The site on BamE, an outer membrane protein assembly factor from an unclassified Polaromonas, posed a problem of mixed chemistry. Leucine, proline and aromatic side chains lay among charged groups and exposed backbone, so a nanobody had to cover nonpolar surface while giving hydrogen-bond partners to the polar groups it took out of water. All structures and binding outcomes here were predicted, with no affinity measurements behind them.

Target sequence: MIKRFDLAKVAVAAVTLLALQGCVSQPVSQGLTDDGQATEIIFPDIQKDATLKEGTFVNRTNLRQIAPDMTKNQVHNLLGVPHFREGMGESVREWDYIFNFRNAADSAYSTCQYKVLFDKDLKTRNFYWLPASCAAALNSPVN

Starting nanobody (VHH): QVQLQESGGGLVQAGGSLRLSCAASGNIEQYGARGWYRQAPGKEREFVAAINFLGYTSYADSVKGRFTISRDNAKNTVYLQMNSLKPEDTAVYYCASFVTNYWGQGTQVTVSS

Computed backbone of the complex, before any changes:
């Protein structure tokens, strides 16, 4: 009788712990190195993981100022808070954004994801676009 | 048709100087911040220097005081002046456009002891 009751308590506790682990945000890219590189670059899912699904119409002058060796505060002052749950936390070394770029002729726009990787000292080191062709958005005369 | 073209690498004795150039085609605004990374054999690529669109500069600690990054917007060109070169500076130096993630093919710098 005691063994059956103890077993049920253990099973409930195990299920609860697994559920809590399933809710915790995890790093998106794999193998972040101390130098702010990754073994595999993975972008978060906008529908599942974004805290701001709509993204922003980023200021191009601000975006062009993004460079290596910047602090999180400097990036925040230029681009705002990251747009995904995985970017939350003072020790996080991977920030992801959703940026929209207007078409020249109408109200339509293209949506891009932008990733900033930080080294172990929380300085920027590497930057990525999804799709990679989004890097060309800075070539457009229209924001 | 974004292209970054490095030049100015070569062989130099320790204590010597070299000046690297990175010419870019197209409109300067499309490149954003530019600068240099380097990679020595068997090592990971490391940051060297950057200059942003507004002219703000930053340097790796290992090169501060010896290297100077500058830009000439009329020529769409970024320069790296490398003084007091050390054998540890031996690497392939890559020019980069950081916000666009464009990279040149690299130029070899070899510093003999």
């Amino acid at each position: 009788m005691i063994k059956r009751f103890d077993l049920a308590k253990v099973a409930v506790a195990a299920v609860t712990l697994l559920a809590l682990q399933g809710c915790v945000s995890q790093p998106v890219s794999q193998g972040l190195t101390d130098d702010g590189q990754a073994t595999e670059i993975i972008f978060p899912d906008i529908q599942k993981d974004a805290t701001l699904k709509e993204g922003t119409f980023v200021n191009r002058t601000n975006l062009r100022q993004i460079a290596p060796d910047m602090t999180k505060n400097q990036v925040h002052n230029l681009l705002g808070v990251p747009h995904f749950r995985e970017g939350m936390g003072e020790s996080v070394r991977e920030w992801d954004y959703i940026f929209n770029f207007r078409n020249a002729a109408d109200s339509a726009y293209s949506t891009c994801q932008y990733k900033v990787l930080f080294d172990k000292d929380l300085k920027t080191r590497n930057f990525y676009w999804l799709p990679a062709s989004c890097a060309a958005a800075l070539n457009s005369p229209v924001n | 048709q974004v292209q970054l073209q490095e030049s100015g690498g070569g062989l130099v004795q320790a204590g010597g100087s070299l000046r690297l150039s990175c010419a870019a085609s197209g409109n300067i605004e499309q490149y954003g911040a530019r600068g240099w990374y380097r990679q020595a054999p068997g090592k990971e690529r490391e940051f060297v220097a950057a200059i942003n669109f507004l002219g703000y500069t930053s340097y790796a600690d290992s090169v501060k005081g010896r290297f100077t990054i500058s830009r000439d917007n009329a020529k769409n060109t970024v320069y790296l002046q490398m003084n007091s070169l050390k054998p540890e500076d031996t690497a392939v130096y890559y020019c980069a456009s950081f916000v666009t993630n464009y990279w040149g093919q690299g130029t070899q710098v070899t510093v003999s002891s």

Numbering is sequential along each chain and follows no antibody scheme. In the starting model, binder Y37, F47, A50 and F98 gathered around target P68, while binder V99 lay against target L63, Y114 and L138. Binder A33 made a backbone-to-backbone hydrogen bond with target R64, and binder S58 hydrogen-bonded to target D69. This design was the first running best, and each mutant was made from the running best and compared with it.

## Mutant 1: E29D

E29D in CDR1 left predicted binding essentially unchanged. The glutamate had no stable partner, whereas the shorter aspartate formed a salt bridge with target R64, touched L138 and made a backbone hydrogen bond to N139. Binder E44 also reached target T33. These contacts brought no net gain, possibly because an exposed ion pair often does little more than repay the cost of shedding water. The mutation was not kept.

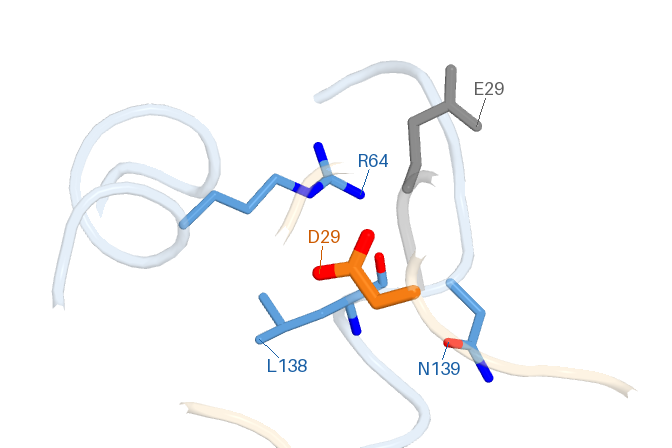
E29D near target R64, L138 and N139, with the old binder laid onto the new pose, the old side chain in gray, the new one in orange and target residues in blue. Each close-up shows one of several predicted models, with close polar atoms joined by dashes; only those that persist from model to model count as bonds in the text.

## Mutant 2: E29Q

E29Q was predicted to be harmless, with no benefit either. Glutamine kept the length of glutamate but dropped its charge, and it only grazed target R64. Since the original carboxylate had no steady partner, there was probably little to lose. The starting design remained the running best.

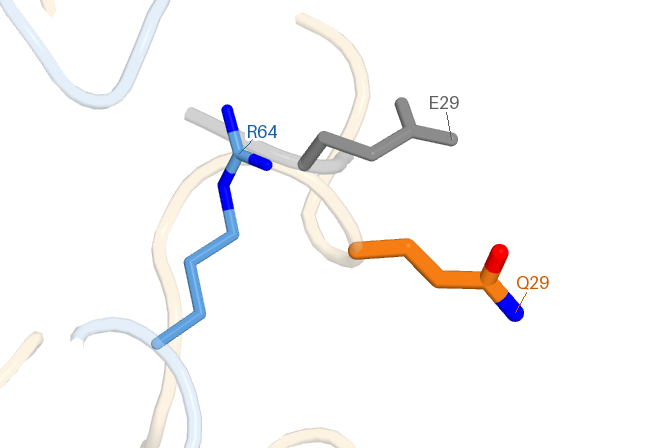
E29Q shown with target R64.

## Mutant 3: A50L

With A50L in CDR2, predicted affinity decreased sharply. The alanine methyl had rested against target P68, and the leucine mutant could not be placed on the target with confidence. A likely reading is that leucine was too large for a spot shared with several aromatic side chains of the binder. Alanine stayed.

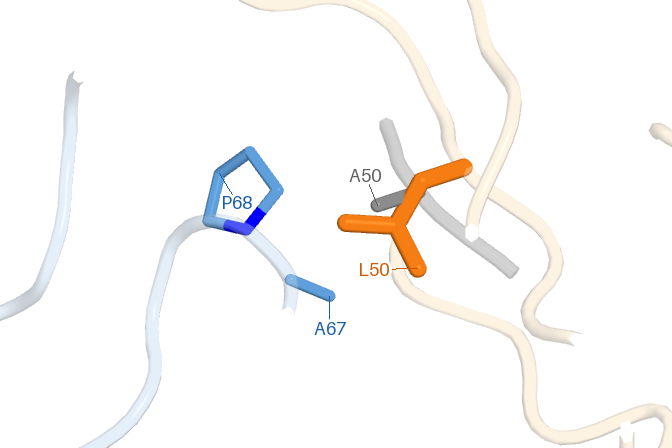
A50L shown with target A67 and P68.

## Mutant 4: V99F

Predicted affinity held about level with V99F in CDR3. Phenylalanine kept the valine's contacts with target L63 and L138 and its backbone hydrogen bond to W129, while trading Y114 for packing against W129 and A135. Elsewhere, binder S58 and N101 gained contacts, but binder A33 lost its bond to target R64 and binder Y37 left target P68. The patch seemed to accept a larger hydrophobe, with gains and losses cancelling. Valine was retained.

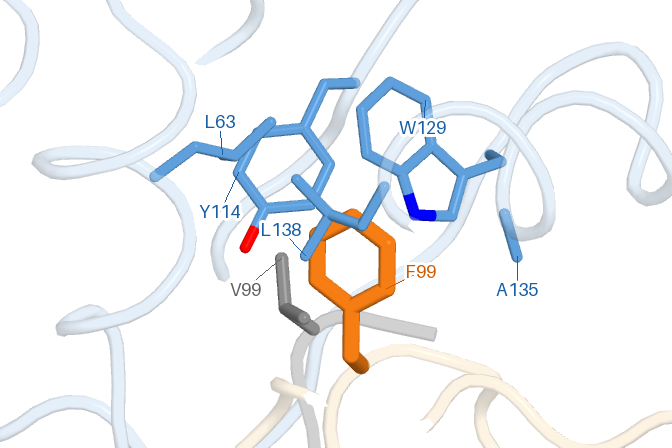
V99F with target L63, Y114, W129, A135 and L138.

## Mutant 5: F98Y

F98Y in CDR3 was predicted to diminish binding. Either ring lay against target P68 and F127, but the added hydroxyl found no hydrogen bond on the target. Binder Y37 also lost contact with target P68, as did binder F53 with target R64. An unpaired polar group in this nonpolar cluster may have been costly and unsettled its neighbours. The mutation was dropped.

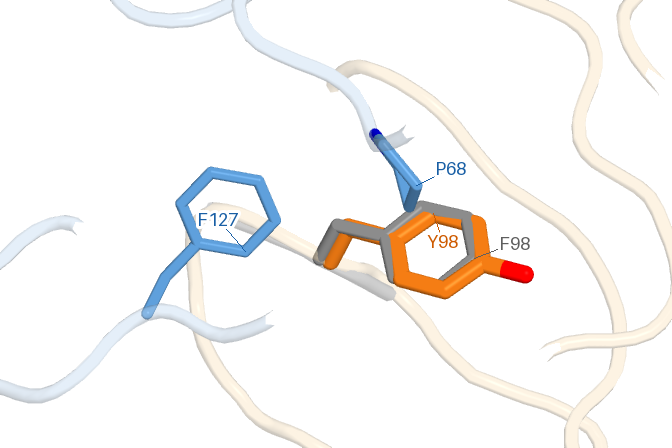
F98Y shown with target P68 and F127.

## Mutant 6: A50V

Predicted binding was about unchanged by A50V. Valine touched target P68 just as alanine had. Binder E44 gained a hydrogen bond and packing with target T33, while the backbone bond between binder A33 and target R64 disappeared. Taken with A50L, this suggested room for a slightly larger side chain but no reward for filling it. The running best stayed as it was.

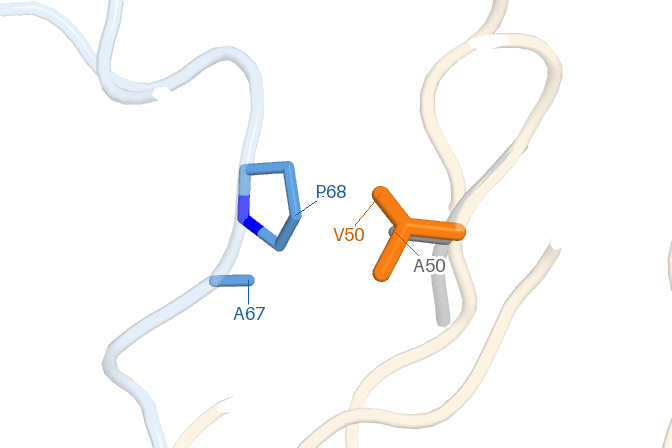
A50V shown with target A67 and P68.

## Mutant 7: G32N

G32N in CDR1 was predicted to boost binding. Glycine had hardly reached target R64, whereas asparagine hydrogen-bonded to it. Binder I28 also settled against target R64 and N139, and binder F98 against target A67, although binder F53 lost its contact with R64. A short, neutral amide is a good acceptor for an arginine's donors, and it may have helped draw CDR1 onto the target. This mutant became the running best.

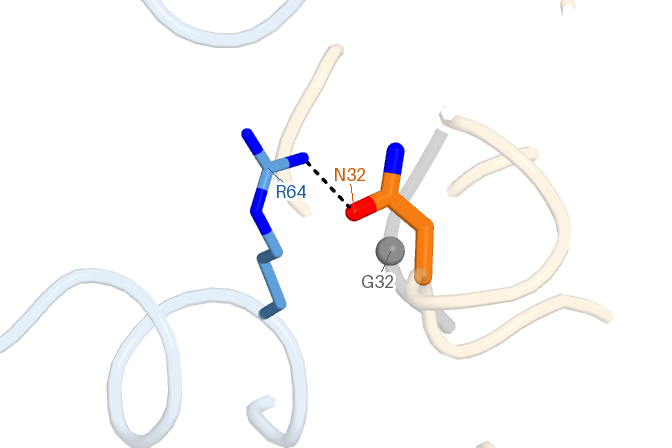
G32N shown with target R64.

## Mutant 8: N32R

Predicted affinity was far lower with N32R. The mutation removed the asparagine that had bonded to target R64, and no reliable binding mode emerged. Arginine would have put a long, positive side chain beside another one, so repulsion and crowding were both plausible, and neither would have arisen with glycine or asparagine. N32 was kept.

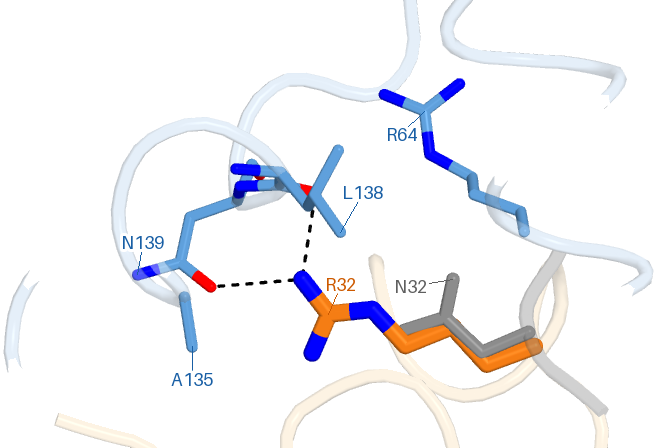
N32R with target R64, A135, L138 and N139.

## Mutant 9: I28L

I28L in CDR1 made no appreciable difference to predicted binding. Isoleucine had touched target R64, N139 and P141, while leucine lay against N139 and S140. Binder V99 also lost a contact with target R64. Moving the side chain's branch point apparently mattered little beside this target loop, and the G32N design remained the running best.

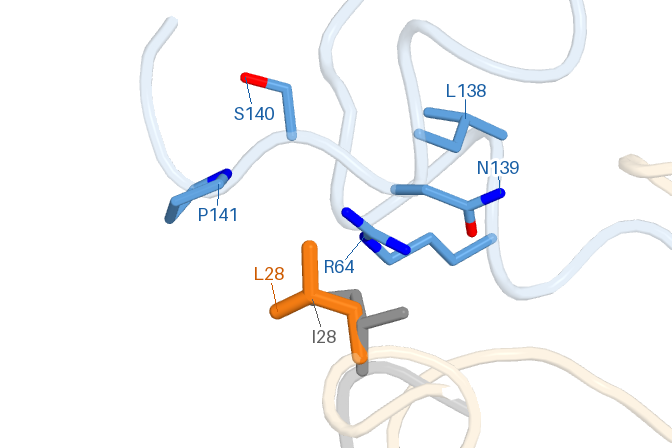
I28L with target R64 and the stretch from L138 to P141.

## Mutant 10: N101I

N101I in CDR3 was predicted to be very harmful. The asparagine had only brushed target F127, yet the isoleucine mutant gave no trustworthy model of the complex. So faint a contact did not explain the loss, though an effect on the shape of CDR3 was possible. The mutation was discarded.

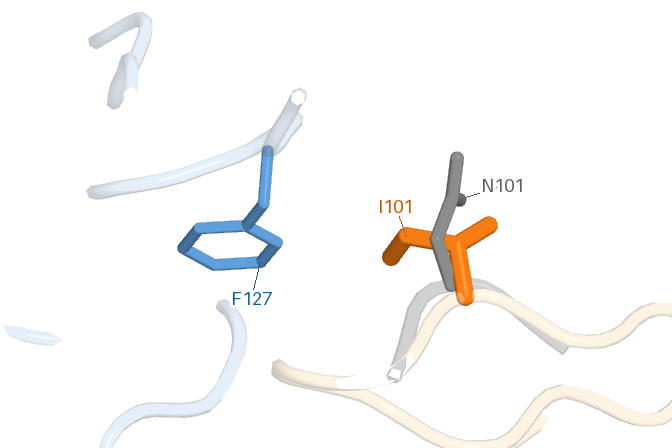
N101I shown with target F127.

## Mutant 11: I28F

With I28F, predicted affinity stayed about the same. The ring spread over target N139, S140 and P141 and gave up the isoleucine's contact with R64. Binder V99 exchanged target R64 for Y114, and binder F47 lost target R125. That isoleucine, leucine and phenylalanine fared alike suggested a forgiving edge of the interface. Isoleucine stayed.

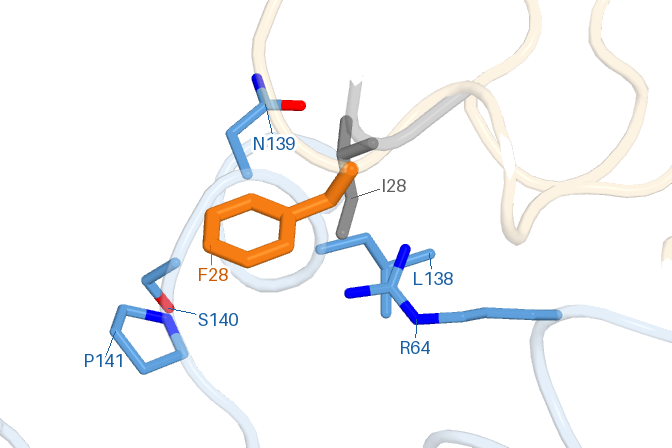
I28F with target R64 and the stretch from L138 to P141.

## Mutant 12: L54N

Predicted binding was greatly reduced by L54N in CDR2. Both side chains made only glancing contact with target Q65, so the local contacts did not account for it. Further away, target R64 lost its packing with binder I28 and its hydrogen bonds with binder N32 and A33. New contacts from binder A50, F53 and V99 evidently did not compensate. The polar replacement may have shifted how the loops sat, loosening the hold of CDR1. Leucine was retained.

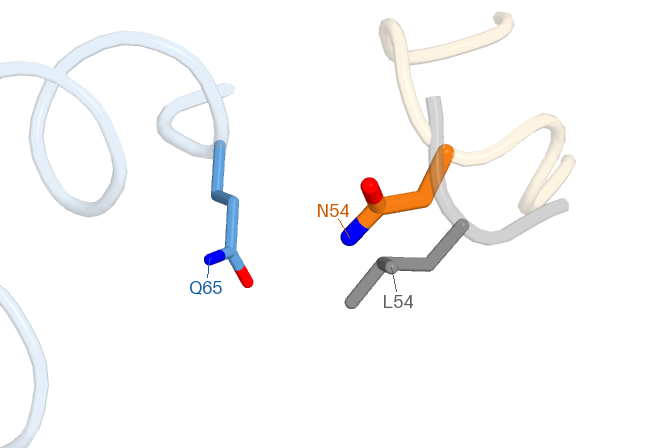
L54N shown with target Q65.

## Mutant 13: Y31T

Predicted affinity increased with Y31T in CDR1. The tyrosine had merely skimmed target R64, whereas the threonine residue made a backbone hydrogen bond to target Q65. Binder N52 gained a bond to the backbone of that same glutamine, binder E29 came against target R64, and binder N27 met target N139. In exchange, binder I28 left target R64 and N139, and binder R45 lost its bond to target Q37.

Removing a bulky, little-used ring probably let the loops settle closer around target R64 and Q65. Y31T+G32N became the running best.

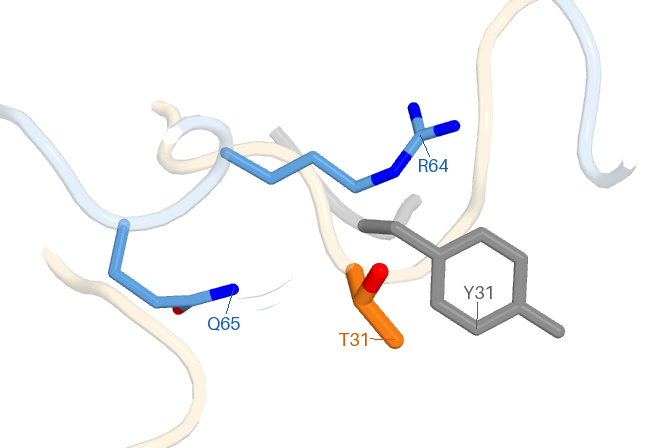
Y31T shown with target R64 and Q65.

## Mutant 14: Y56S

Y56S in CDR2 was predicted to diminish binding severely. In the running best, the tyrosine covered target A67 and M70 and hydrogen-bonded to the backbone of P68, D69 and M70. Serine made no lasting contact, and binder T31, N52 and F53 each lost an interaction with target Q65. Although serine also carries a hydroxyl, it presumably lacked both the reach to deliver it and the surface to cover the loop. Tyrosine stayed.

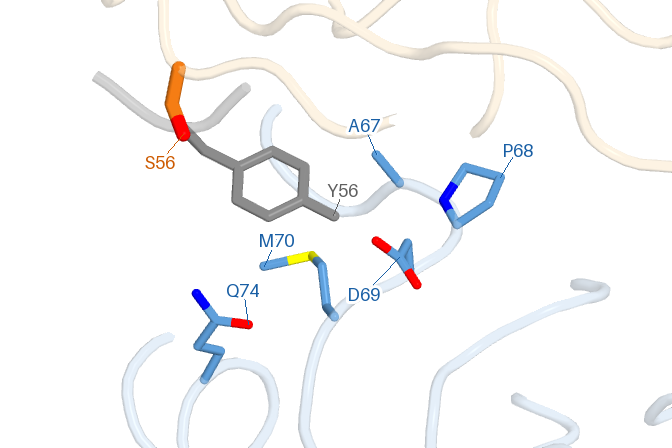
Y56S with target A67, P68, D69, M70 and Q74.

## Mutant 15: N52Y

N52Y in CDR2 gave a much lower predicted affinity. Asparagine had nestled against target Q65 and bonded to its backbone. Tyrosine instead reached target A67, M70 and the backbone of P68, the patch that binder Y56 used in the running best. Binder T31, A33 and L54 all lost interactions with target Q65, while binder E44 gained some with target T33 and Q37. The larger residue seemed to break up the network around Q65, and it was not carried forward.

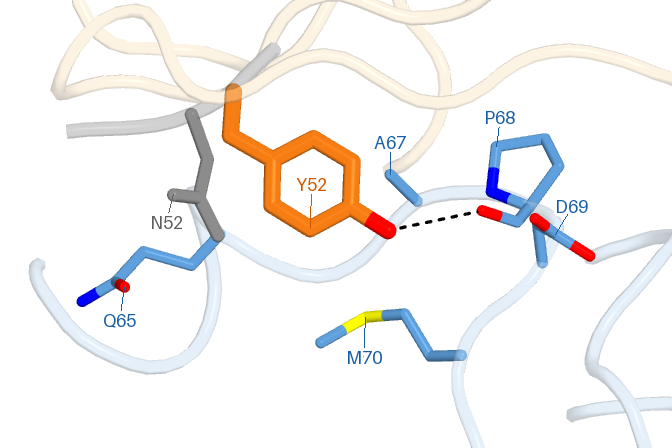
N52Y with target Q65, A67, P68, D69 and M70.

## Mutant 16: E29D

E29D, now made on Y31T+G32N, improved predicted binding. Here the glutamate already lay against target R64, but without a salt bridge. Aspartate kept that contact, formed the salt bridge and hydrogen-bonded to target S140, while binder Y102 lost its packing against target N139.

The same mutation had been neutral in the starting design, despite a salt bridge there too. The intervening CDR1 mutations may have positioned the loop so that the shorter carboxylate could pair at less cost. E29D+Y31T+G32N became the running best.

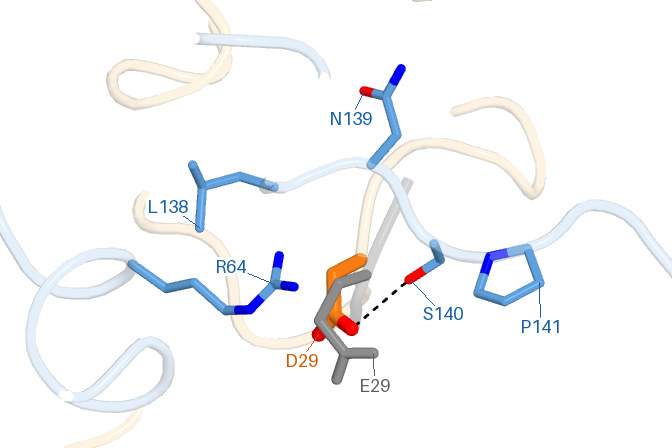
E29D with target R64 and the stretch from L138 to P141.

## Mutant 17: N52Y

Repeated on E29D+Y31T+G32N, N52Y was again predicted to be very harmful. It removed the asparagine that touched target Q65 and bonded to its backbone, and this time the complex could not be modelled with confidence. The added salt bridge apparently could not offset a bulky ring at this position, so asparagine was kept.

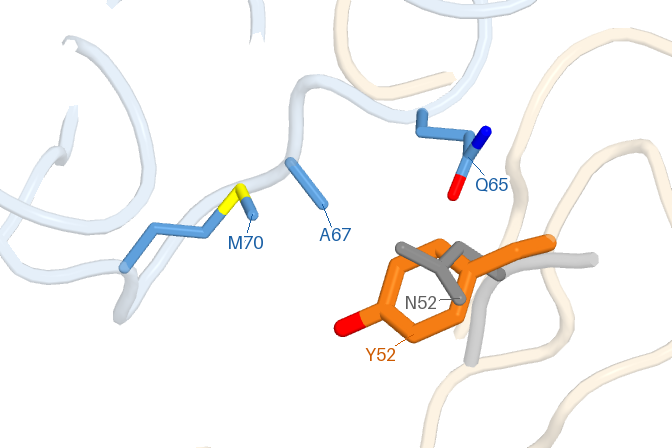
N52Y shown with target Q65, A67 and M70.

## Mutant 18: N101S

Predicted affinity decreased steeply with N101S in CDR3. The asparagine had no persistent target contact in this background, and serine only just reached target F127. Binder N27 lost its backbone-to-backbone hydrogen bond with target S140, but that hardly explained so large a drop. Since both a hydrophobic and a small polar replacement fared badly, asparagine may have supported the binder's own loop structure. The mutation was not kept.

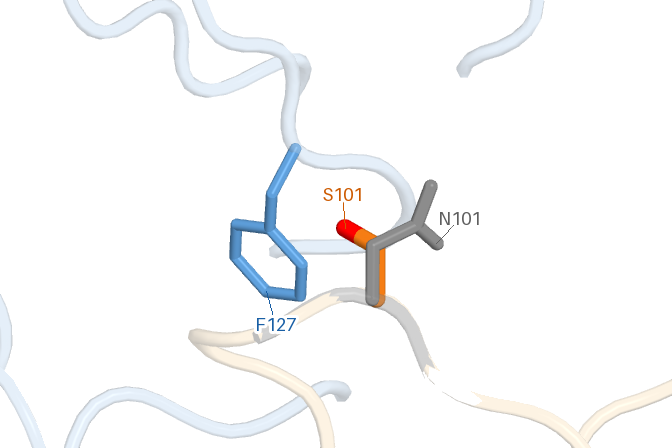
N101S shown with target F127.

## The overall best design

The best design was E29D+Y31T+G32N. Its predicted affinity was far higher than that of the starting nanobody, and its interface was modelled with confidence.

Final sequence: QVQLQESGGGLVQAGGSLRLSCAASGNIDQTNARGWYRQAPGKEREFVAAINFLGYTSYADSVKGRFTISRDNAKNTVYLQMNSLKPEDTAVYYCASFVTNYWGQGTQVTVSS

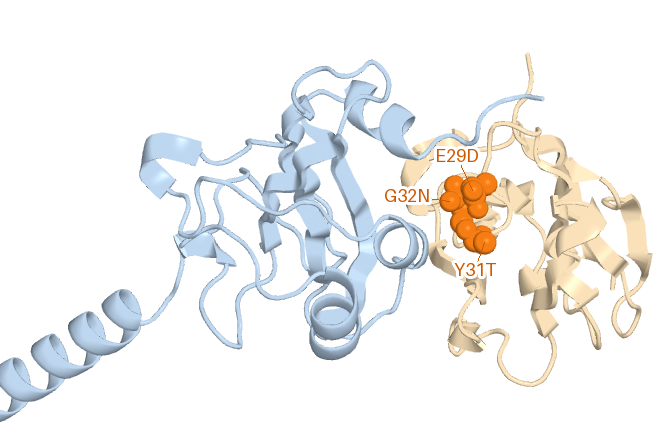
The whole final complex, with the target in pale blue, the binder in pale orange and the side chains of E29D+Y31T+G32N as orange spheres.

## What this target wants from a binder

The predictions favored compact polar side chains around target R64 and Q65. Binder D29 and N32 gave the arginine a carboxylate and a neutral amide, with the A33 backbone in support. Binder T31, N52 and F53 engaged target Q65 through hydrogen bonds involving backbone. These choices were best taken as a set, since D29 helped only once T31 and N32 were present.

On the nonpolar surface, the models favored keeping binder F98 against target P68 and F127, with binder Y37 and F47 also around the proline. Binder Y56 supplied both a ring and a far-reaching hydroxyl for the target loop from A67 to M70, and binder S58 bonded to target D69. Binder position 50 suited alanine or valine, while positions 28 and 99 accepted each hydrophobic replacement tried.

The predictions argued against leucine at binder position 50, tyrosine at 52, a long positive side chain at 32, a short one at 56 and an added hydroxyl at 98. They also favored leaving binder L54 and N101 alone, because little contact with the target did not make a residue safe to replace.